# Mutating an antibody Fv against a DUF192 protein

The target is a DUF192 domain-containing protein from Alphaproteobacteria.

Target sequence, possibly a single domain of the protein: MQRVAVAFVVMLTASLSATAAEVQPLEIVTKSGVHVFSVEMAKTEQERATGLMYRKELAEGRGMLFDFSPEQQVSMWMKNTFIPLDMIFIRSDGRILRIAENTEPHSEKIISSGGLAKGVLEVIGGTARKYGIQAGDRVAHPLFGTR

Starting Fv, with the heavy chain (HC) and light chain (LC) each numbered sequentially: VH: EVQLVESGGGLVQPGGSLRLSCAASGFTLSFYWMNWVRQAPGKGLEWVGEIKNKEDGYTTHYAESVKGRFTISRDDSKNSLYLQMNSLKTEDTAVYYCARLTHIVGRVIGGIGSLDPWGQGTTVTVSS VL: DIVMTQTPLSLSVTPGQPASISCKSSQSLVNKHGFTLLNWVLQKPGQSPQRLIYEVSNRFSGVPDRFSGSGSGTDFTLKISRVEAEDVGVYYCMQSLEPPTFGQGTKLEIK

Co-folded model of the target and the binder:
């Protein structure tokens, strides 16, 4: 009923809440095992510009994967971002280049990749420490050609 | 890929007019301030003018040397930037570049305060 | 207008040797957020200008790590640790705290 022409009318309900949510599985291979995340994709300039701004919470196991194709030096900050995040900078081959742990909400300090990154994974602050995620660990996701 | 392409240059007599165009692709023009920069033969880079984005009111500023003669406009829906040049003088002879002023766009810091990209340039020759 | 002064205006370097270019602004380039809006631009022979360094010291993608920028306030420096043939061109410093202005340019040549 409210799903009249589900392909057609679902756009109406999607436009109310889920317009940005392309969600995909992502795995990180660490010494302690394989850790799985469900990530929103930020592929367009608008989506990357917004990122996780204004979010009041981010569940463990969730995150956002920023697509910065092609590989480039990436710099970001925590402006208008209310929750602490780990920023995980990922090379084109899926290896973690650098992790900025537990970034300060609202901070306008520049956080740079320190090298060429194809993606940035943002997860709730403290995740990298909890799971033992380190530079050099491999991320499995189609963006990096690793899954 | 992020790209700017200028067009509309040519030969014009002193006192004449030309309208240059700059086509943008690979980025959201409406986020950015845009600039015209010129380079006279054998000389360095000279800023000509800027036009701000919609958020900053589309305001314009010009180098003293062109103020009152040149007008910058933009059409964000067409991803296009324009330079109307009137009352041209021989000293306006130059290669004209459009260039995007990079600045922070939300969460992403993309080369704050630099000019990137630049177009390939279009040549304006003012002579009799 | 903010005046940008480069020295030297011309520089001839033996391949493999370092190069240093100085840029001085007529006033501080620090904006209200604490960013120093000093940039370096390279124009290779026959080409349009291209980005090199933003915010004093940050290299753009594709810029070799032999390029480094430094400075603060009004005094800035671009260094090339070992000059290569591909580094030939004219280097400009540029401020963007206000409407952009450029230094006079420094022509780098290989001798």
């Amino acid at each position: 009923m409210q799903r009249v022409a589900v392909a057609f009318v679902v756009m109406l309900t999607a436009s109310l809440s889920a317009t940005a949510a392309e969600v995909q599985p992502l795995e990180i291979v660490t010494k302690s095992g394989v850790h799985v995340f469900s990530v929103e994709m930020a592929k367009t300039e608008q989506e990357r510009a917004t990122g996780l701004m204004y979010r009041k919470e981010l569940a463990e196991g969730r995150g956002m994967l920023f697509d910065f194709s092609p590989e480039q030096q990436v710099s970001m900050w925590m402006k208008n971002t209310f929750i602490p995040l780990d920023m995980i900078f990922i090379r084109s081959d899926g290896r973690i280049l650098r992790i900025a742990e537990n970034t300060e909400p609202h901070s306008e300090k520049i956080i740079s990749s320190g090298g060429l990154a194809k993606g940035v994974l943002e997860v709730i602050g403290g995740t990298a420490r909890k799971y033992g995620i380190q530079a050099g660990d491999r991320v499995a996701h189609p963006l990096f050609g690793t899954r | 890929e992020v790209q700017l392409v200028e067009s509309g240059g040519g030969l014009v007599q002193p006192g004449g007019s030309l309208r240059l165009s700059c086509a943008a692709s690979g980025f959201t023009l409406s986020f950015y301030w845009m600039n015209w920069v010129r380079q006279a033969p054998g000389k360095g880079l000279e800023w000509v003018g800027e036009i701000k984005n919609k958020e900053d009111g589309y305001t314009t500023h010009y180098a003293e040397s062109v103020k009152g003669r040149f007008t910058i406009s933009r059409d964000d829906s067409k991803n296009s930037l324009y330079l109307q040049m009137n009352s041209l003088k021989t000293e306006d002879t130059a290669v004209y570049y459009c260039a995007r002023l990079t600045h922070i766009v939300g969460r992403v810091i993309g080369g704050i305060g630099s000019l990137d990209p630049w177009g390939q340039g279009t040549t304006v020759t003012v002579s009799s | 207008d903010i005046v940008m002064t480069q020295t030297p205006l011309s520089l001839s370097v033996t391949p493999g040797q370092p190069a240093s270019i100085s840029c001085k602004s007529s006033q501080s380039l620090v904006n209200k957020h604490g960013f120093t809006l000093l940039n370096w631009v390279l124009q290779k022979p026959g080409q349009s200008p291209q980005r090199l360094i933003y915010e004093v010291s940050n290299r753009f993608s594709g810029v070799p790590d032999r390029f480094s920028g430094s400075g603060s306030g009004t005094d800035f420096t671009l260094k090339i640790s070992r000059v290569e043939a591909e580094d030939v061109g004219v280097y400009y410093c540029m401020q963007s705290l206000e409407p952009p202005t450029f230094g006079q340019g420094t022509k780098l040549e290989i001798k």

All structures and binding outcomes described here are computed predictions, not measurements.

## HC G106I

G106I, in CDR-H3, ranks far worse than the starting design, which remains the current lead. The glycine backbone hydrogen-bonds to target W77, whereas the mutant cannot be placed reliably on the target. A branched side chain may not fit here, or the loop may need a backbone shape that glycine adopts more easily.

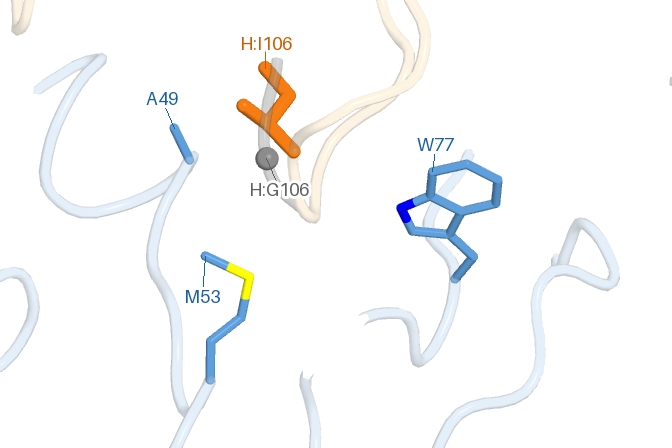
HC G106I, with the old residue in gray, the new one in orange and target A49, M53 and W77 in blue. In every panel, a dashed line is a polar contact in that particular model; the text goes by what most predictions agree on, which may be fewer bonds.

## HC R107I

One position along, R107I is predicted to be severely damaging and is dropped. The arginine forms a salt bridge with target E122, hydrogen-bonds to T81 and the W77 backbone, and lies against A49, M53 and M76. Its own backbone also pairs with those of target A49 and W77. No dependable binding mode emerges with isoleucine, which lacks arginine's reach and charged tip.

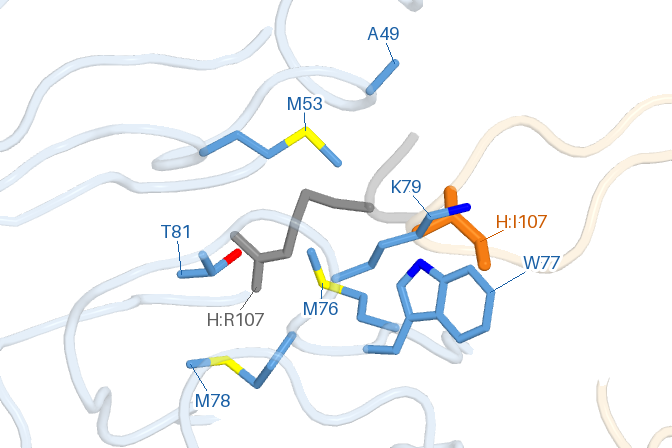
HC R107I laid onto the earlier pose, among target A49, M53, M76, W77 and T81.

## HC R107L

The R107L mutant is expected to be a far weaker binder, so the arginine stays. Again, the antibody's position on the target is uncertain. Leucine branches farther from the backbone than isoleucine, which suggests that branching is not the main problem. More likely, neither can replace a side chain that combines nonpolar packing with polar bonds.

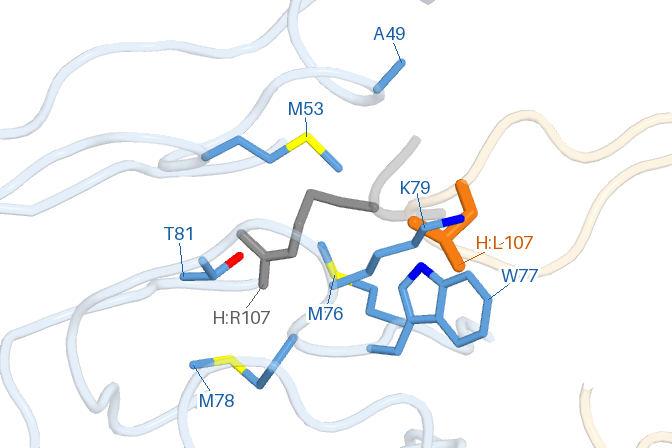
HC R107L superimposed on the earlier pose, with target A49, M53, M76, W77 and T81.

## HC G110L

G110L, also in CDR-H3, is predicted to be advantageous, and this mutant becomes the current lead. Glycine has no lasting contact with the target, but leucine settles against target F68, Q72 and V74. Covering the nonpolar phenylalanine and valine is a plausible source of the gain, although the binding pose also shifts.

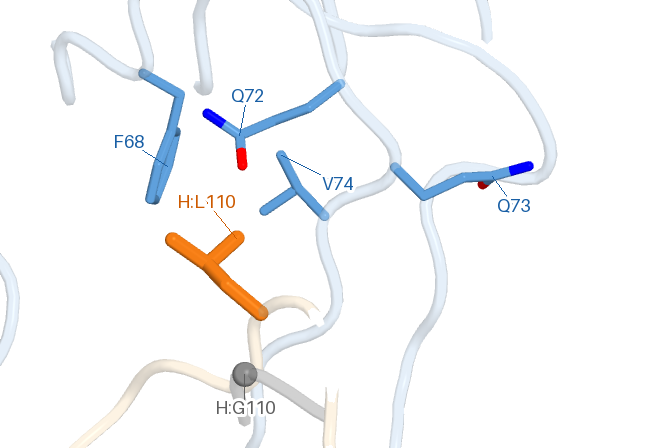
HC G110L beside target F68, Q72, Q73 and V74.

## LC V30L

In CDR-L1, V30L is predicted to be harmless, ranking about level with the current lead. Neither valine nor the slightly larger leucine keeps in contact with the target, so the extra carbon appears to add nothing to the interface. Valine is kept.

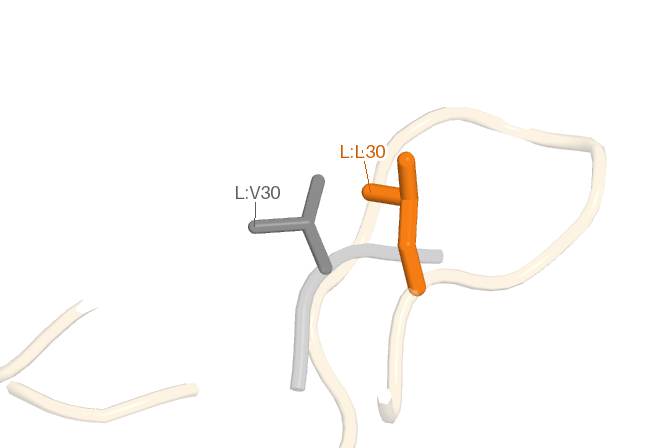
LC V30L, with no target residue close enough to draw.

## HC R107I and HC L110Q

Together, R107I and L110Q rank far worse than the current lead, and neither is carried forward. HC I107 keeps the backbone pairing with target A49 and W77 and nestles among G51, M53, F66, M76 and W77. However, the salt bridge to target E122 and arginine's additional hydrogen bond to the W77 backbone are gone.

Meanwhile, the polar HC Q110 gives up leucine's hold on target F68, Q72 and V74. Both losses could matter. R107I is already very harmful in the prediction for the single mutant, so the cost of L110Q cannot be separated out.

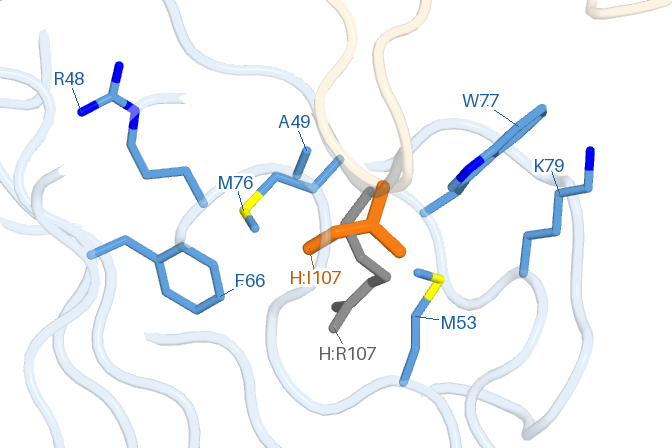
HC R107I in the double mutant, with target A49, M53, F66, M76 and W77.

## HC G111Q

The CDR-H3 mutant G111Q ranks better and takes over as the current lead. Where glycine makes no consistent contact, glutamine just grazes target Q72. Elsewhere, HC E55 in CDR-H2 gains a salt bridge to target K79. These contacts need not be the cause, since replacing a flexible glycine might also steady the loop.

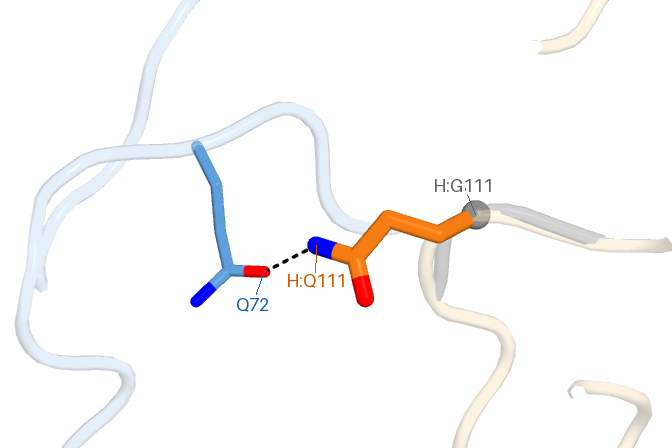
HC G111Q next to target Q72.

## HC L29F

L29F, in CDR-H1, is predicted to be tolerated but brings no advantage, so it is left behind. Neither leucine nor phenylalanine engages the target in a sustained way. The loop seems able to accommodate either hydrophobic side chain.

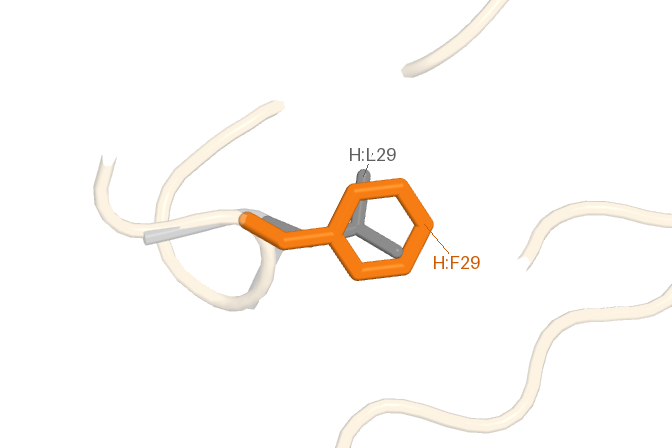
HC L29F, with the old binder laid onto the new pose and no target residue near enough to show.

## HC F31L

A weaker binder is expected from F31L in the same loop, and phenylalanine is retained. Its ring rests against E45, Q46 and A49 on a target helix, while leucine reaches only E45. The broad aromatic face probably covers this surface better than a smaller aliphatic group can.

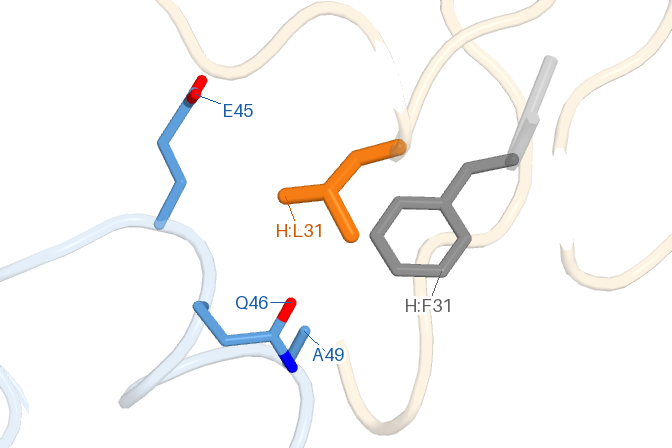
HC F31L facing target E45, Q46 and A49.

## HC L101E and HC T102H

The pair L101E and T102H, near the start of CDR-H3, is predicted to be helpful, and both join the current lead. The contacts do not explain why. Neither position has a stable target contact before or after, and HC T28 even loses one hydrogen bond to target E45. An effect on loop shape is possible, but neither mutation can be credited alone.

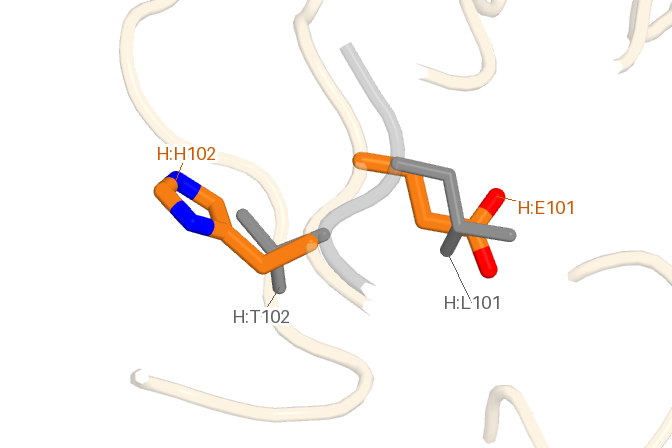
HC L101E and T102H, with no target residue within drawing range.

## HC R100Y

At the base of CDR-H3, R100Y is predicted to be harmful and is not adopted. Arginine only brushes target E45, and tyrosine makes no persistent contact. The positive charge may help near that glutamate, or the arginine may support the loop.

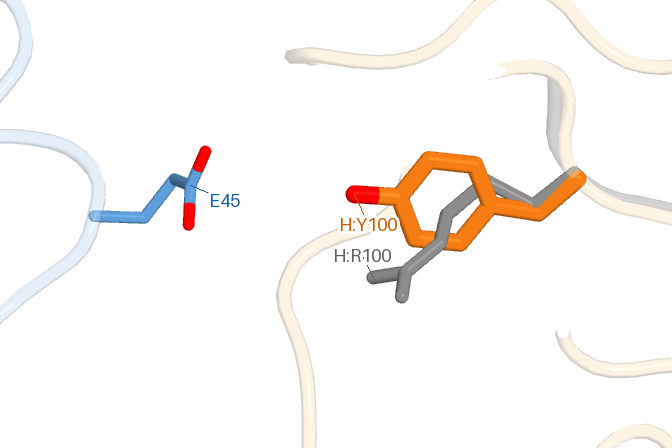
HC R100Y shown with target E45.

## HC E55K

Reversing a CDR-H2 charge with E55K leaves the ranking about unchanged, and the current lead keeps its glutamate. The salt bridge to target K79 gives way to two positive charges close together, while HC T28 regains its lost hydrogen bond to target E45. Either these changes offset each other or the salt bridge contributes little, as is common for charge pairs exposed to water.

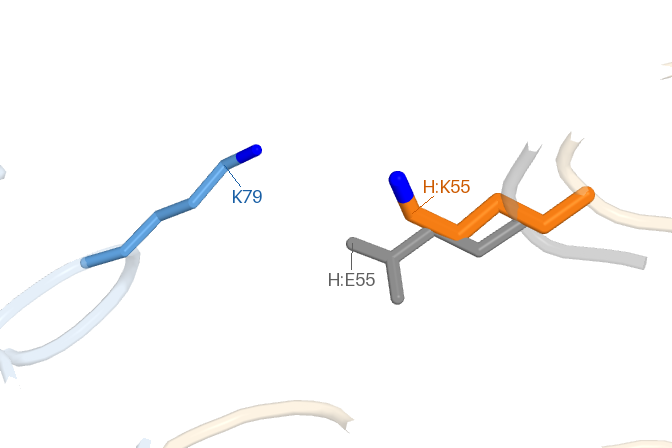
HC E55K near target K79.

## HC V105W

V105W, in CDR-H3, ranks worse and is set aside. Valine makes only glancing contact with target A49, whereas tryptophan presses against both Q46 and A49. The added contact does not account for the decline. Perhaps the bulky ring disturbs the loop just ahead of HC G106 and R107.

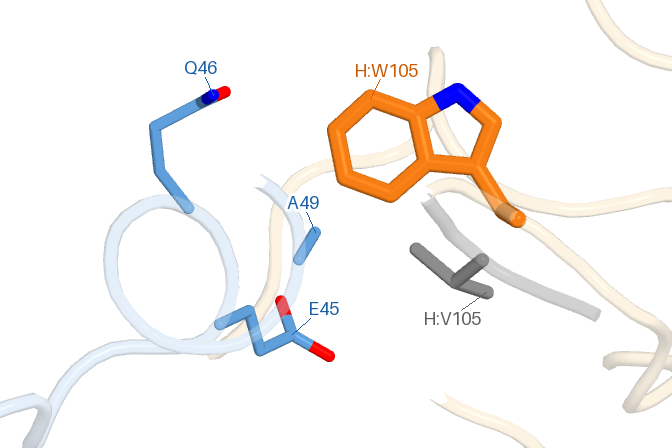
HC V105W alongside target E45, Q46 and A49.

## HC V105P

V105P is predicted to be highly damaging, so valine stays. Proline skims target A49 much as valine does, but HC R107 loses its packing against target W77. Proline restricts the backbone and removes an amide hydrogen. Taken with the tryptophan result, this suggests that HC position 105 matters mainly for how it sets up the neighboring residues.

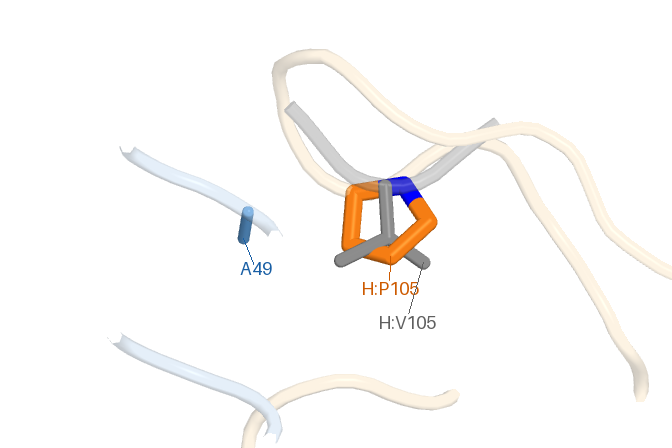
HC V105P beside target A49.

## HC L110I

L110I is predicted to be tolerated, with no clear gain, and the current lead is unchanged. Isoleucine meets the same target residues as leucine, F68, Q72 and V74, and HC T28 recovers its extra hydrogen bond to target E45. The patch under this CDR-H3 position appears to accept either shape of medium-sized hydrophobic side chain.

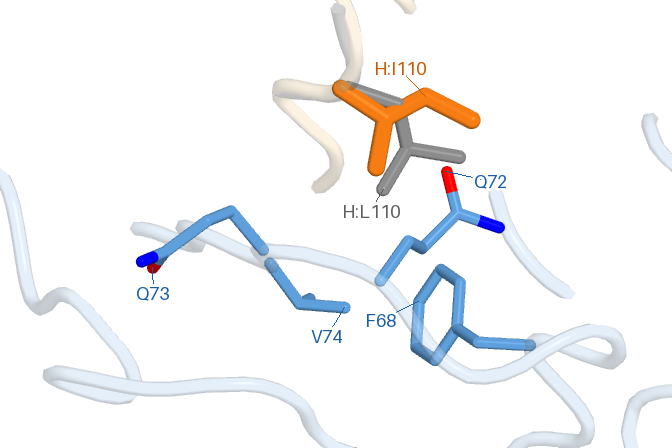
HC L110I with target F68, Q72, Q73 and V74.

## HC T28V

The CDR-H1 mutant T28V is expected to bind about as well as the current lead and is not taken forward. Valine preserves the backbone hydrogen bond to target E45 and adds some packing against that residue. Threonine's hydroxyl therefore seems dispensable.

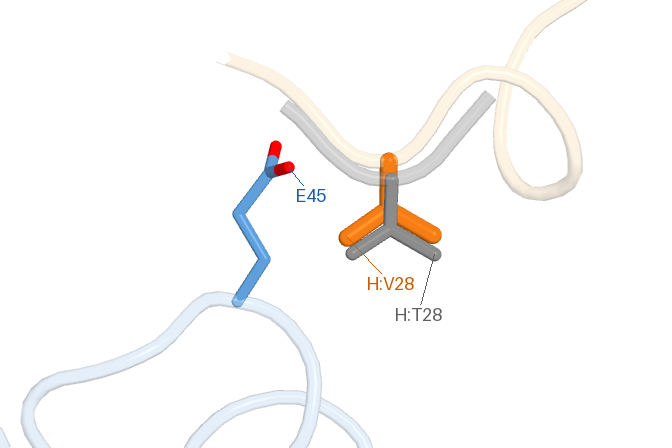
HC T28V next to target E45.

## The design with HC L101E, T102H, G110L and G111Q

The best design overall carries these four CDR-H3 mutations. It ranks far better than the starting Fv, and its interface is predicted with confidence.

Final sequence: VH: EVQLVESGGGLVQPGGSLRLSCAASGFTLSFYWMNWVRQAPGKGLEWVGEIKNKEDGYTTHYAESVKGRFTISRDDSKNSLYLQMNSLKTEDTAVYYCAREHHIVGRVILQIGSLDPWGQGTTVTVSS VL: DIVMTQTPLSLSVTPGQPASISCKSSQSLVNKHGFTLLNWVLQKPGQSPQRLIYEVSNRFSGVPDRFSGSGSGTDFTLKISRVEAEDVGVYYCMQSLEPPTFGQGTKLEIK

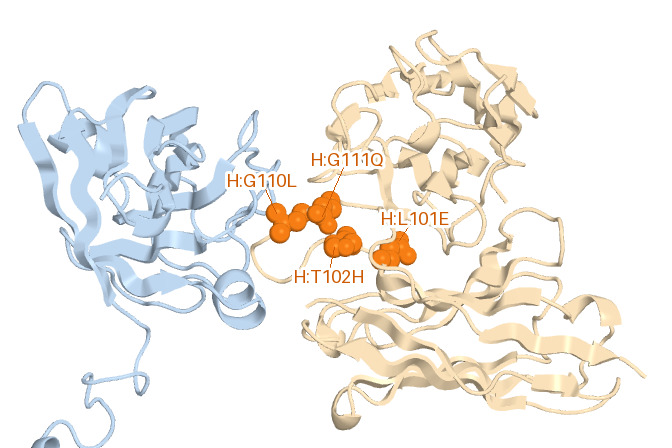
The whole final complex, with the target in pale blue, the binder in pale orange and side chains that differ from the start as orange spheres.

## What this target wants from a binder

The predictions favor a CDR-H3 that lies along target S75 to W77, held by backbone hydrogen bonds from HC G106, R107 and I109. They prefer glycine at HC 106 and arginine at HC 107, whose long side chain packs against target M53 and M76 and reaches T81 and E122.

Hydrophobic side chains flank this core. HC I104 meets target W77, HC V108 meets R48 and F68, and HC I109 meets S75 and M76, though none of the three is varied. At HC 110, leucine or isoleucine suits the patch around target F68 and V74. Glutamine at HC 111 and the HC E101 and H102 pair are also favored, despite little or no direct contact.

On the target helix, phenylalanine at HC 31 is preferred to leucine, while HC Y32 and the backbone of HC 28 hydrogen-bond to target E45. LC H33 and F35, also unvaried, rest on target I110. The salt bridge from HC E55 to target K79 looks optional.

The predictions argue most strongly against isoleucine at HC 106, aliphatic replacements for HC R107 and proline at HC 105. They also disfavor tryptophan at HC 105 and tyrosine in place of HC R100, even though the original residues there hardly meet the target.